# Nanobody variants against a DUF6966 domain-containing protein

Target, a DUF6966 domain-containing protein from Sphingomonadaceae: MALHPDVARLAETLEAMTILLKLHGDNGWAEQIERCRSSIAQSDYHGVDRLLCLYGGMGSLNDVILQSGGVAPGEDNERFDALRTDAWKKTNALARDGARGNGS

Starting nanobody: QLQLVESGGGLVQPGGSLRLSCEASGFTFSEYIMYWYRQAPGKQRELVAFILTDGSPYYADSVKGRFTISRDNAKNTVYLQMNSLRPEDTAIYYCAKRDSLAYPLEYYWGKGTPVTVSS

Backbone model:
């Protein structure tokens, strides 16, 4: 399987996000992210578009706060924000490359 | 072929320290998140810590401030420094990796290294 170099990096970021979400009991968002990861891992770039759509609107991925026992741990949320931002950047890069690759 | 070999477990008194190592082979270690899990008798395996490819660590709440995960990509090794050990840390500790591009997503586990914290 020949994949874009950034696909492996994005997949690792999404995996880390899924683990943090599950650790904090947010299985719903974990399943959404895993669905995107699975599509991308199988060279289905609709997963890229799906992931981008998760970042928009009220109640989006951008609104997610990790909690433990009703408390939002600052360090875990800072790390999740870093992962979410990194995933956004890589997903946008793949969307641009996917459009260009489809034109090639 | 992929191998994960843990070492450094043993018997230690409460309040003591141990350093676990996991040497990896058969894959490009620097491209993968590495995990430590543990399994106490009669319990499910639970995540202890993981470390991203850039060295950024994450910890379960039960070990924060006491355990430190690190990696040495030149040696294909991930470490778990365990300080201020408690009897409830007694478990078999497993090194793991996932293949983020695999479908379905599965862990690959080492054989484990036992840690006993007892007076």
């Amino acid at each position: 399987m020949a994949l874009h170099p950034d696909v492996a990096r994005l997949a690792e970021t999404l995996e880390a996000m899924t683990i943090l979400l599950k650790l904090h009991g947010d299985n719903g968002w974990a399943e959404q992210i895993e669905r995107c990861r699975s599509s991308i891992a199988q060279s289905d770039y609709h997963g890229v578009d799906r992931l981008l759509c998760l970042y928009g609107g009220m109640g989006s991925l951008n609104d997610v706060i990790l909690q433990s026992g009703g408390v939002a741990p600052g360090e875990d949320n800072e790390r999740f924000d870093a992962l979410r931002t990194d995933a956004w950047k890589k997903t946008n890069a793949l969307a641009r490359d996917g459009a260009r690759g489809n034109g090639s | 072929q992929l191998q994960l070999v843990e070492s450094g477990g043993g018997l230690v008194q409460p309040g003591g320290s141990l350093r676990l190592s996991c040497e990896a082979s058969g894959f490009t270690f620097s491209e993968y998140i590495m995990y430590w899990y543990r399994q106490a008798p009669g319990k499910q395996r639970e995540l202890v810590a993981f470390i991203l490819t850039d060295g950024s660590p994450y910890y379960a709440d039960s070990v924060k401030g006491r355990f430190t995960i690190s990696r040495d990509n030149a040696k294909n090794t991930v470490y778990l420094q365990m300080n201020s050990l408690r009897p409830e840390d007694t478990a078999i500790y497993y090194c793991a990796k996932r293949d983020s591009l695999a479908y379905p997503l599965e862990y690959y586990w080492g054989k484990g290294t036992p840690v006993t914290v007892s007076s």

The site is mostly helical. The binder's CDR1 lies against target Glu12 and Glu15, while CDR2 and the nearby framework cover a nonpolar strip of the target (Ala16, Leu20 and Leu23) and reach its Asp76 and Arg79. CDR3 runs from target Glu15 past Arg37 toward Leu3 and Gln42.

All structures and binding outcomes here come from computation, not measurement. Each design is made from, and compared with, the running best, initially the starting nanobody.

## L101Y

Binder Leu101, in CDR3, rests against target Leu3, Ala8 and Ala41. In prediction, the L101Y mutant looks like a wash, and it is not kept. Of those three partners, the tyrosine retains only Leu3, which suggests that a ring is tolerated here but adds little.

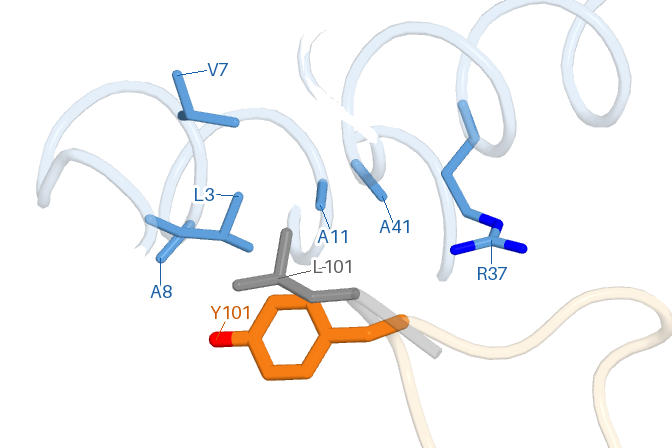
L101Y, with the old side chain in gray, the new one in orange, and target residues including Leu3, Ala8 and Ala41 in blue. The close-ups each come from a single predicted structure, whose polar contacts are dashed; the text counts only contacts that most of the models share.

## Y58L and S100F

Binder Tyr58 lies against target Leu20 and Arg79. Binder Ser100 sits by target Ala11 and Glu12, hydrogen bonding to Glu15 and, through its backbone, to Arg37. It seems that this pair, placed in the running best, is unfavorable to predicted binding. No reliable pose emerges. Phenylalanine cannot make serine's side-chain hydrogen bond and leucine offers less surface than tyrosine, so either could be responsible.

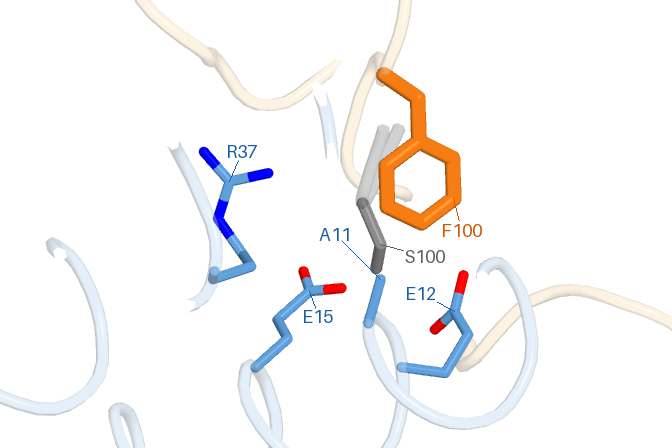
S100F overlaid on the earlier design's pose, near target Ala11, Glu12, Glu15 and Arg37.

## L105Y

Binder Leu105, in CDR3, touches target Arg37. The computed outcome for L105Y, compared with the running best, is a wash, and leucine stays. The tyrosine leans on target Glu34 instead, apparently trading one contact for another of similar value.

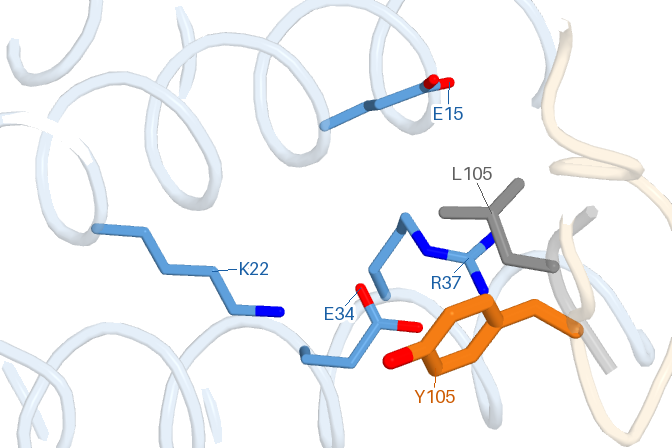
L105Y beside target Glu34 and Arg37.

## S100D, A102V and Y107N

In CDR3, Ser100 hydrogen bonds to target Glu15, the backbone of binder Ala102 bonds to target Arg37, and binder Tyr107 grazes target Ile19. The combination is worth a look, because it is predicted to impair binding severely. The complex cannot be modelled with confidence. An aspartate beside target Glu12 and Glu15 may be repelled, though the other mutations could contribute.

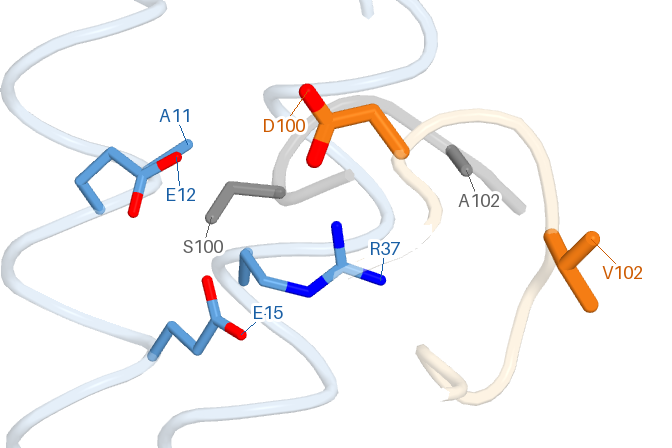
S100D and A102V overlaid on the earlier design's pose, near target Glu12, Glu15 and Arg37.

## I33K, R98N and L105Q

Binder Ile33, in CDR1, contacts target Glu12. Binder Arg98 forms a salt bridge with target Glu15, and binder Leu105 touches target Arg37. Honestly, the modelled mutant looks like a large step backward. Its placement is uncertain. Losing the salt bridge is one plausible cost, and making two nonpolar side chains polar is another.

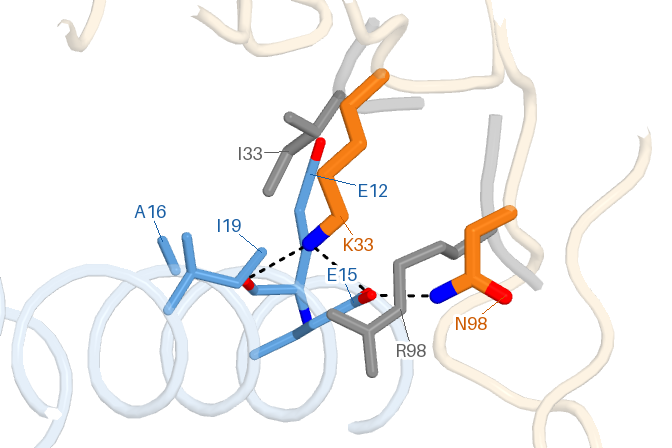
I33K and R98N with target Glu12, Glu15, Ala16 and Ile19.

## L105K

Here binder Leu105, the neighbor of target Arg37, changes alone. It seems that L105K is strongly unfavorable to predicted binding. There is no dependable pose to inspect. Since tyrosine is tolerated at this position, the likelier problem is the positive charge placed near the target's arginine, more than the loss of leucine itself.

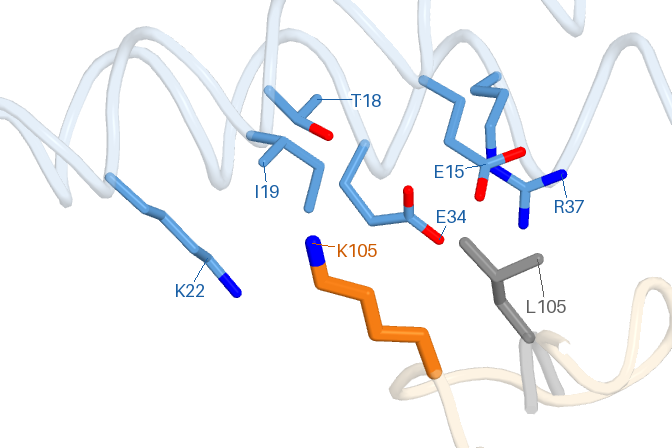
L105K with target residues including Lys22, Glu34 and Arg37.

## Y103F

Binder Tyr103, in CDR3, lies against target Ser38 and Gln42. The predicted outcome for Y103F is a gain, and this design becomes the running best. The phenylalanine keeps only the Gln42 contact. Elsewhere, binder Ile33 picks up target Glu15, while binder Phe50 and Leu101 lose target Leu20 and Ala41, respectively. These shifts do not clearly explain the gain.

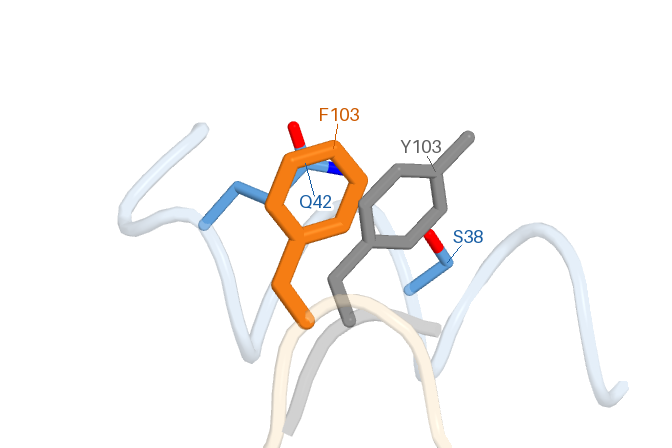
Y103F beside target Ser38 and Gln42.

## I33N, L52Y and P57Y

Binder Ile33 now touches target Glu12 and Glu15. In CDR2, Leu52 rests on target Ala16, and binder Pro57 brushes target Arg79. This set deserves a look, because it sharply impairs computed binding. No trustworthy pose results. Lost packing at position 33 or crowding by either tyrosine could account for it.

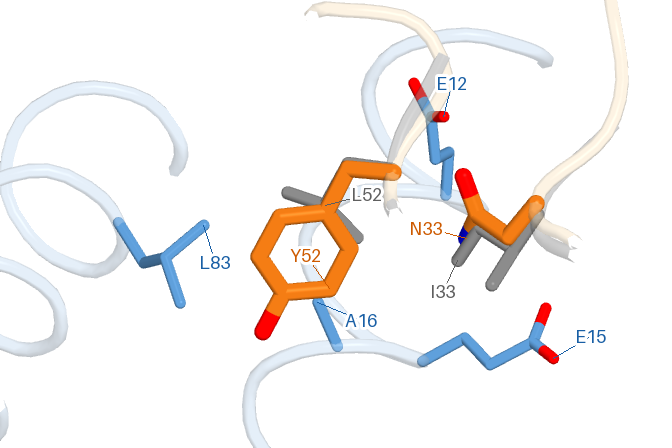
L52Y and I33N overlaid on the earlier design's pose, near target Glu12, Glu15 and Ala16.

## L101E and F103A

Binder Leu101 sits among target Leu3, Val7, Ala8 and Ala11, and binder Phe103 meets target Gln42. In prediction, the double mutant looks like a major step backward. Its position on the target is unresolved. A carboxylate should suit that nonpolar patch poorly, and alanine gives up the ring's packing surface, but the two effects cannot be separated.

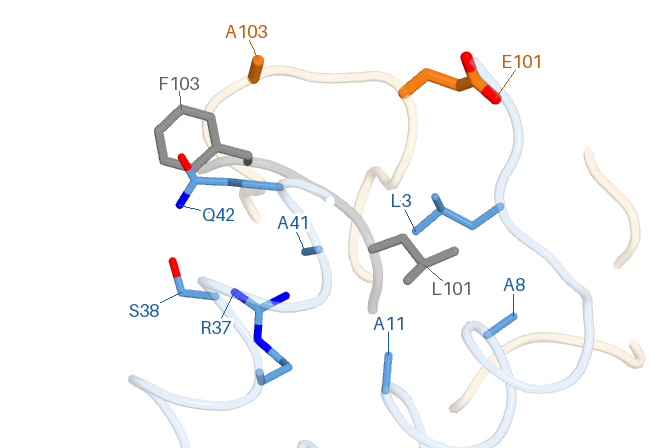
L101E and F103A overlaid on the earlier design's pose, near target Leu3, Ala8, Ala11 and Gln42.

## L52N

Binder Leu52 contacts the small, nonpolar target Ala16. It seems that L52N, placed in the running best, is highly unfavorable to modelled binding. The nanobody finds no convincing pose. Asparagine is close to leucine in size, so the likely cost is an amide placed where it has few hydrogen-bond partners.

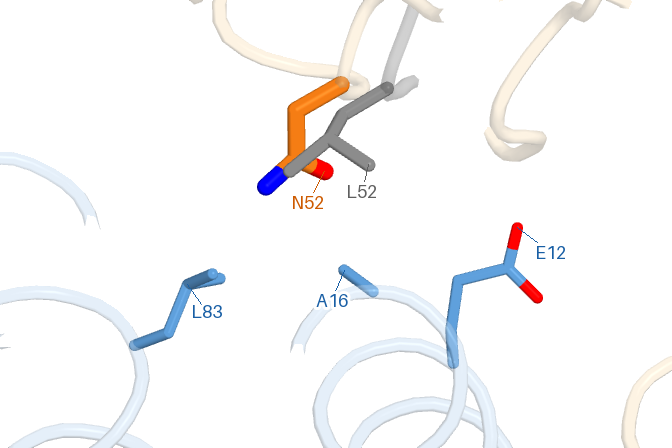
L52N with target Glu12, Ala16 and Leu83.

## D99L and A102I

In CDR3, Asp99 has no consistent contact with the target, and Ala102 offers a backbone hydrogen bond to target Arg37. The computed outcome for the pair is a large gain, and both mutations enter the running best.

Binder Ile102 reaches target Leu3 and Gln42, and its backbone bonds to target Arg37 and Ser38. Binder Leu99 still has no consistent partner. Binder Arg98 gains a salt bridge with target Glu34 and settles against target Arg37 despite their like charges, while binder Ser100 loses its hydrogen bonds to target Glu15 and Arg37. The isoleucine plausibly fills space that alanine leaves empty, but D99L may also help by reshaping the loop.

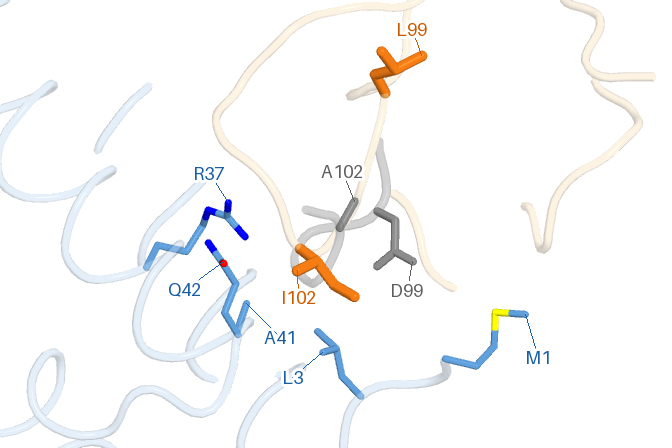
A102I and D99L with target residues including Leu3, Arg37 and Gln42.

## Y35W and S56Y

Binder Tyr35 hydrogen bonds to target Glu15 and lies against target Ile19, while binder Ser56 only skims target Arg79. The pair is worth noting, because it is expected to impair binding greatly. The pose is unreliable. Tryptophan is bulkier than tyrosine and lacks its hydroxyl, which may spoil the fit, although S56Y could share the blame.

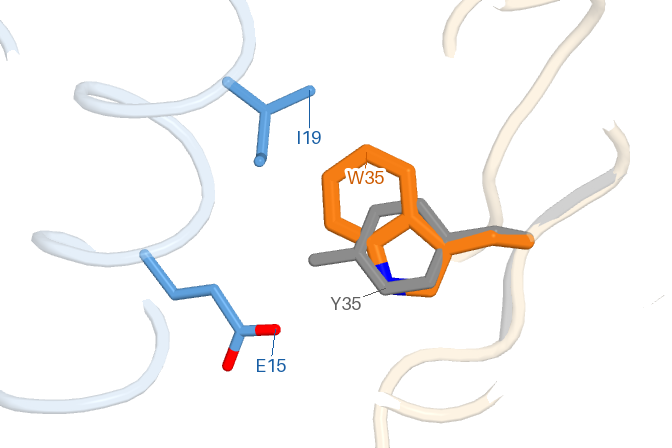
Y35W overlaid on the earlier design's pose, beside target Glu15 and Ile19.

## F50Y and Y58F

In CDR2, Phe50 covers target Ala16, Ile19 and Leu20, and binder Tyr58 covers target Leu20, Arg79 and Leu83. Honestly, the mutant looks like a large step backward in predicted binding. Binder Tyr50 hydrogen bonds to target Arg79 but keeps only Ile19 of its former partners, and binder Phe58 exchanges target Leu83 for Leu23. Binder Leu47 loses target Leu23, and binder Pro57 loses its backbone bond to target Arg79. The new hydroxyl may displace this face from the nonpolar strip, though neither mutation is tested alone.

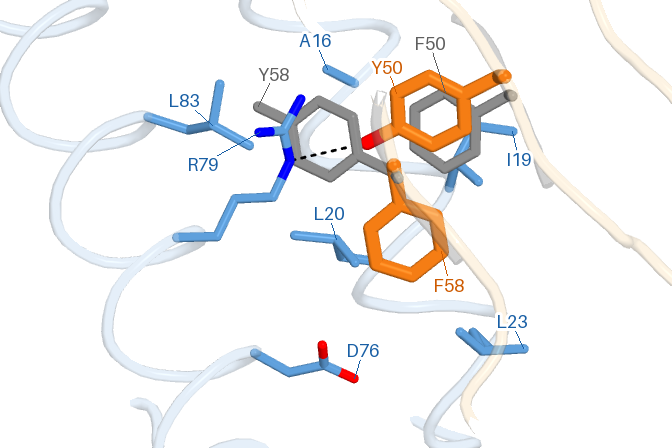
Y58F and F50Y with target residues including Ile19, Leu20, Leu23 and Arg79.

## L52Y

In the running best, binder Leu52 leans on target Glu12. It seems that L52Y is very unfavorable to computed binding. No pose is well defined. With asparagine also faring badly, the position appears to need a nonpolar side chain of moderate size.

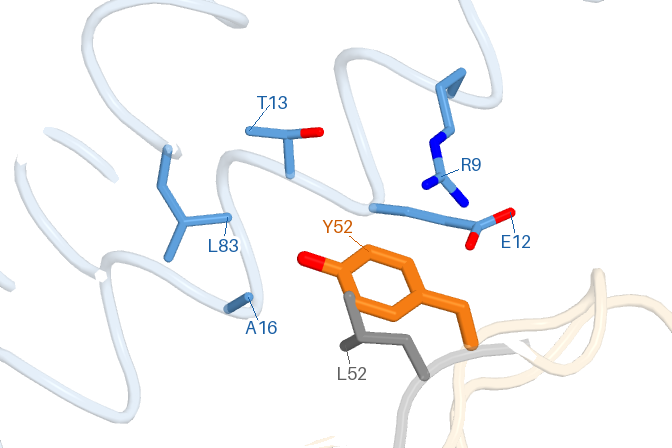
L52Y with target residues including Glu12, Thr13 and Ala16.

## R98G

Binder Arg98 forms salt bridges with target Glu15 and Glu34 while lying against target Arg37. The predicted outcome for R98G, relative to the running best, is a large loss. Glycine scarcely reaches Glu15. Binder Leu101 and Phe103 also lose backbone bonds to target Arg37, and binder Ile102 leaves target Gln42, suggesting that the arginine both pairs charges and positions the loop.

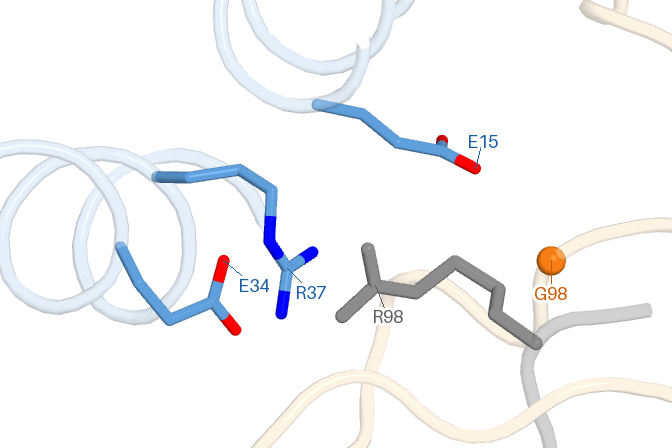
R98G with target Glu15, Glu34 and Arg37.

## I33M, R98Y and I102V

Binder Ile33 touches target Glu12 and Glu15, binder Arg98 pairs with target Glu15 and Glu34, and binder Ile102 meets target Leu3 and Gln42. This design merits a look, because it impairs predicted binding. The methionine keeps both partners, the tyrosine holds no stable contact, and the valine touches target Ala41 and Gln42 without isoleucine's backbone bonds. The missing salt bridges are a likely cost, perhaps softened by new contacts from binder Leu101 to target Ala11, Glu15 and Arg37.

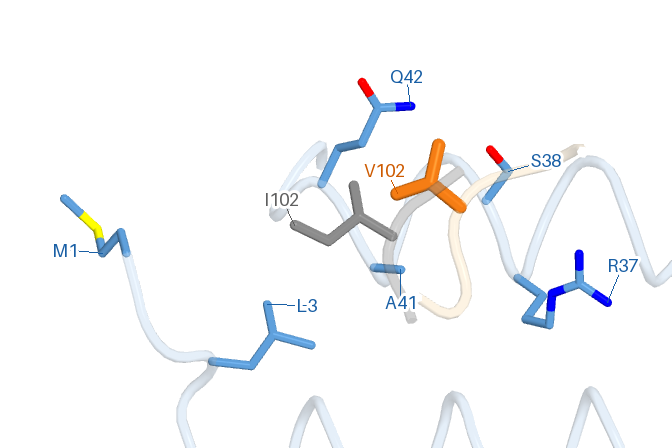
I102V with target residues including Leu3, Ala41 and Gln42.

## R98P

Proline replaces binder Arg98, the partner of target Glu15 and Glu34. As modelled, the R98P mutant looks like a long step backward. The proline only grazes Glu15. Binder Pro104 gains contact with target Glu15 and Arg37, but binder Phe103 and Leu105 lose backbone bonds to target Arg37 and Glu34, respectively. As with glycine, lost charge pairing and a shifted loop probably both matter.

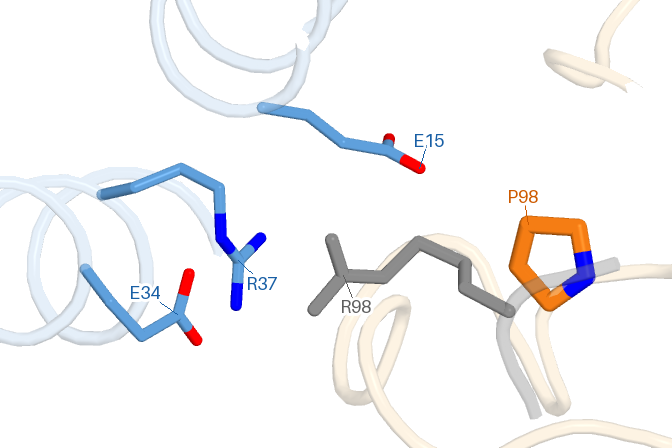
R98P with target Glu15, Glu34 and Arg37.

## S56E, Y58F and F103Y

Binder Ser56 hardly reaches target Arg79, binder Tyr58 rests on target Leu20, Arg79 and Leu83, and binder Phe103 touches target Gln42 while its backbone bonds to target Arg37. It seems that these mutations together are favorable to predicted binding, and the design becomes the running best.

Binder Glu56 lies against target Arg79 and forms a salt bridge with it, while binder Phe58 and Tyr103 keep their predecessors' contacts. The new charge pair is the most visible explanation, but no design isolates it.

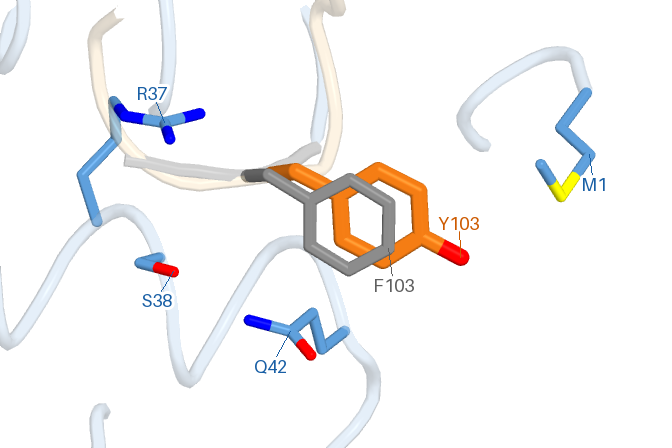
F103Y with target Met1, Arg37, Ser38 and Gln42.

## R98Y

Binder Arg98, still paired with target Glu15 and Glu34, now becomes tyrosine with no accompanying mutation. The computed outcome for R98Y, against the running best, is a large loss. No credible pose is found. Together with glycine and proline, this suggests that the position depends on arginine's charge and reach, which bulk cannot replace.

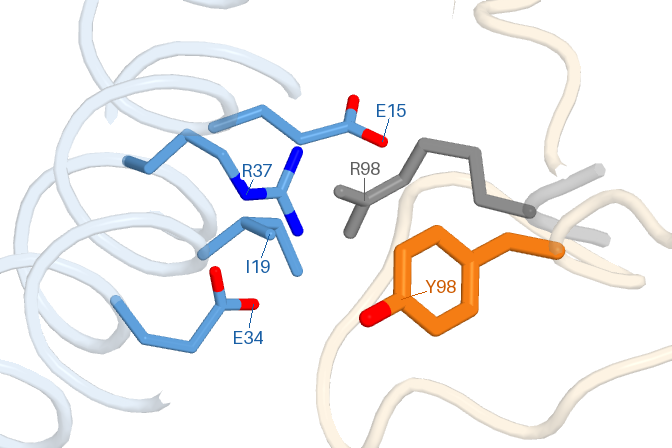
R98Y with target Glu15, Ile19, Glu34 and Arg37.

## S56E, Y58F, D99L and A102I together

The best design overall: QLQLVESGGGLVQPGGSLRLSCEASGFTFSEYIMYWYRQAPGKQRELVAFILTDGEPFYADSVKGRFTISRDNAKNTVYLQMNSLRPEDTAIYYCAKRLSLIYPLEYYWGKGTPVTVSS

It differs from the start by these four mutations, position 103 having returned to tyrosine. It is predicted to bind far better than the starting nanobody, and its interface is modelled with confidence.

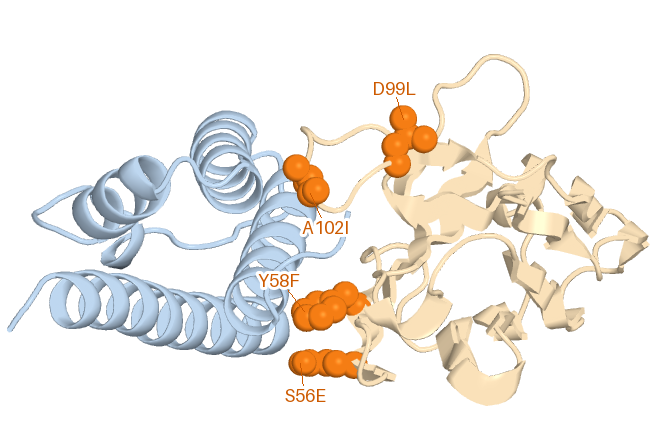
The whole final complex, with the target in pale blue, the binder in pale orange and the side chains that differ from the start as orange spheres.

## What the target wants from a binder

The predictions favor charges matched to the target's own. The clearest case is binder Arg98, which reaches target Glu15 and Glu34 and tolerates none of the replacements tried. They also favor a design with binder Glu56 opposite target Arg79, although that evidence comes from combined mutations.

Along target Ala16, Ile19 and Leu20, the predictions favor nonpolar and aromatic side chains: leucine at binder position 52, phenylalanine at 50, a ring at 58, and tyrosine at 35, which also hydrogen bonds to target Glu15. Binder Ile33 adds packing against target Glu12 and Glu15. Of these positions, only 52 is tested alone.

In CDR3, the favored arrangement has Ile102, introduced together with Leu99, against target Met1, Leu3 and Gln42. A ring at binder position 103 also meets target Gln42, and the loop's backbone bonds to target Arg37 and Glu34. Binder positions 101 and 105 accept leucine or tyrosine in the starting design.

The predictions disfavor removing binder Arg98, placing lysine at 105, and putting asparagine or tyrosine at 52. With less certainty, because the mutations come in groups, they also argue against acidic residues at 100 and 101, tryptophan at 35 and an added hydroxyl at 50.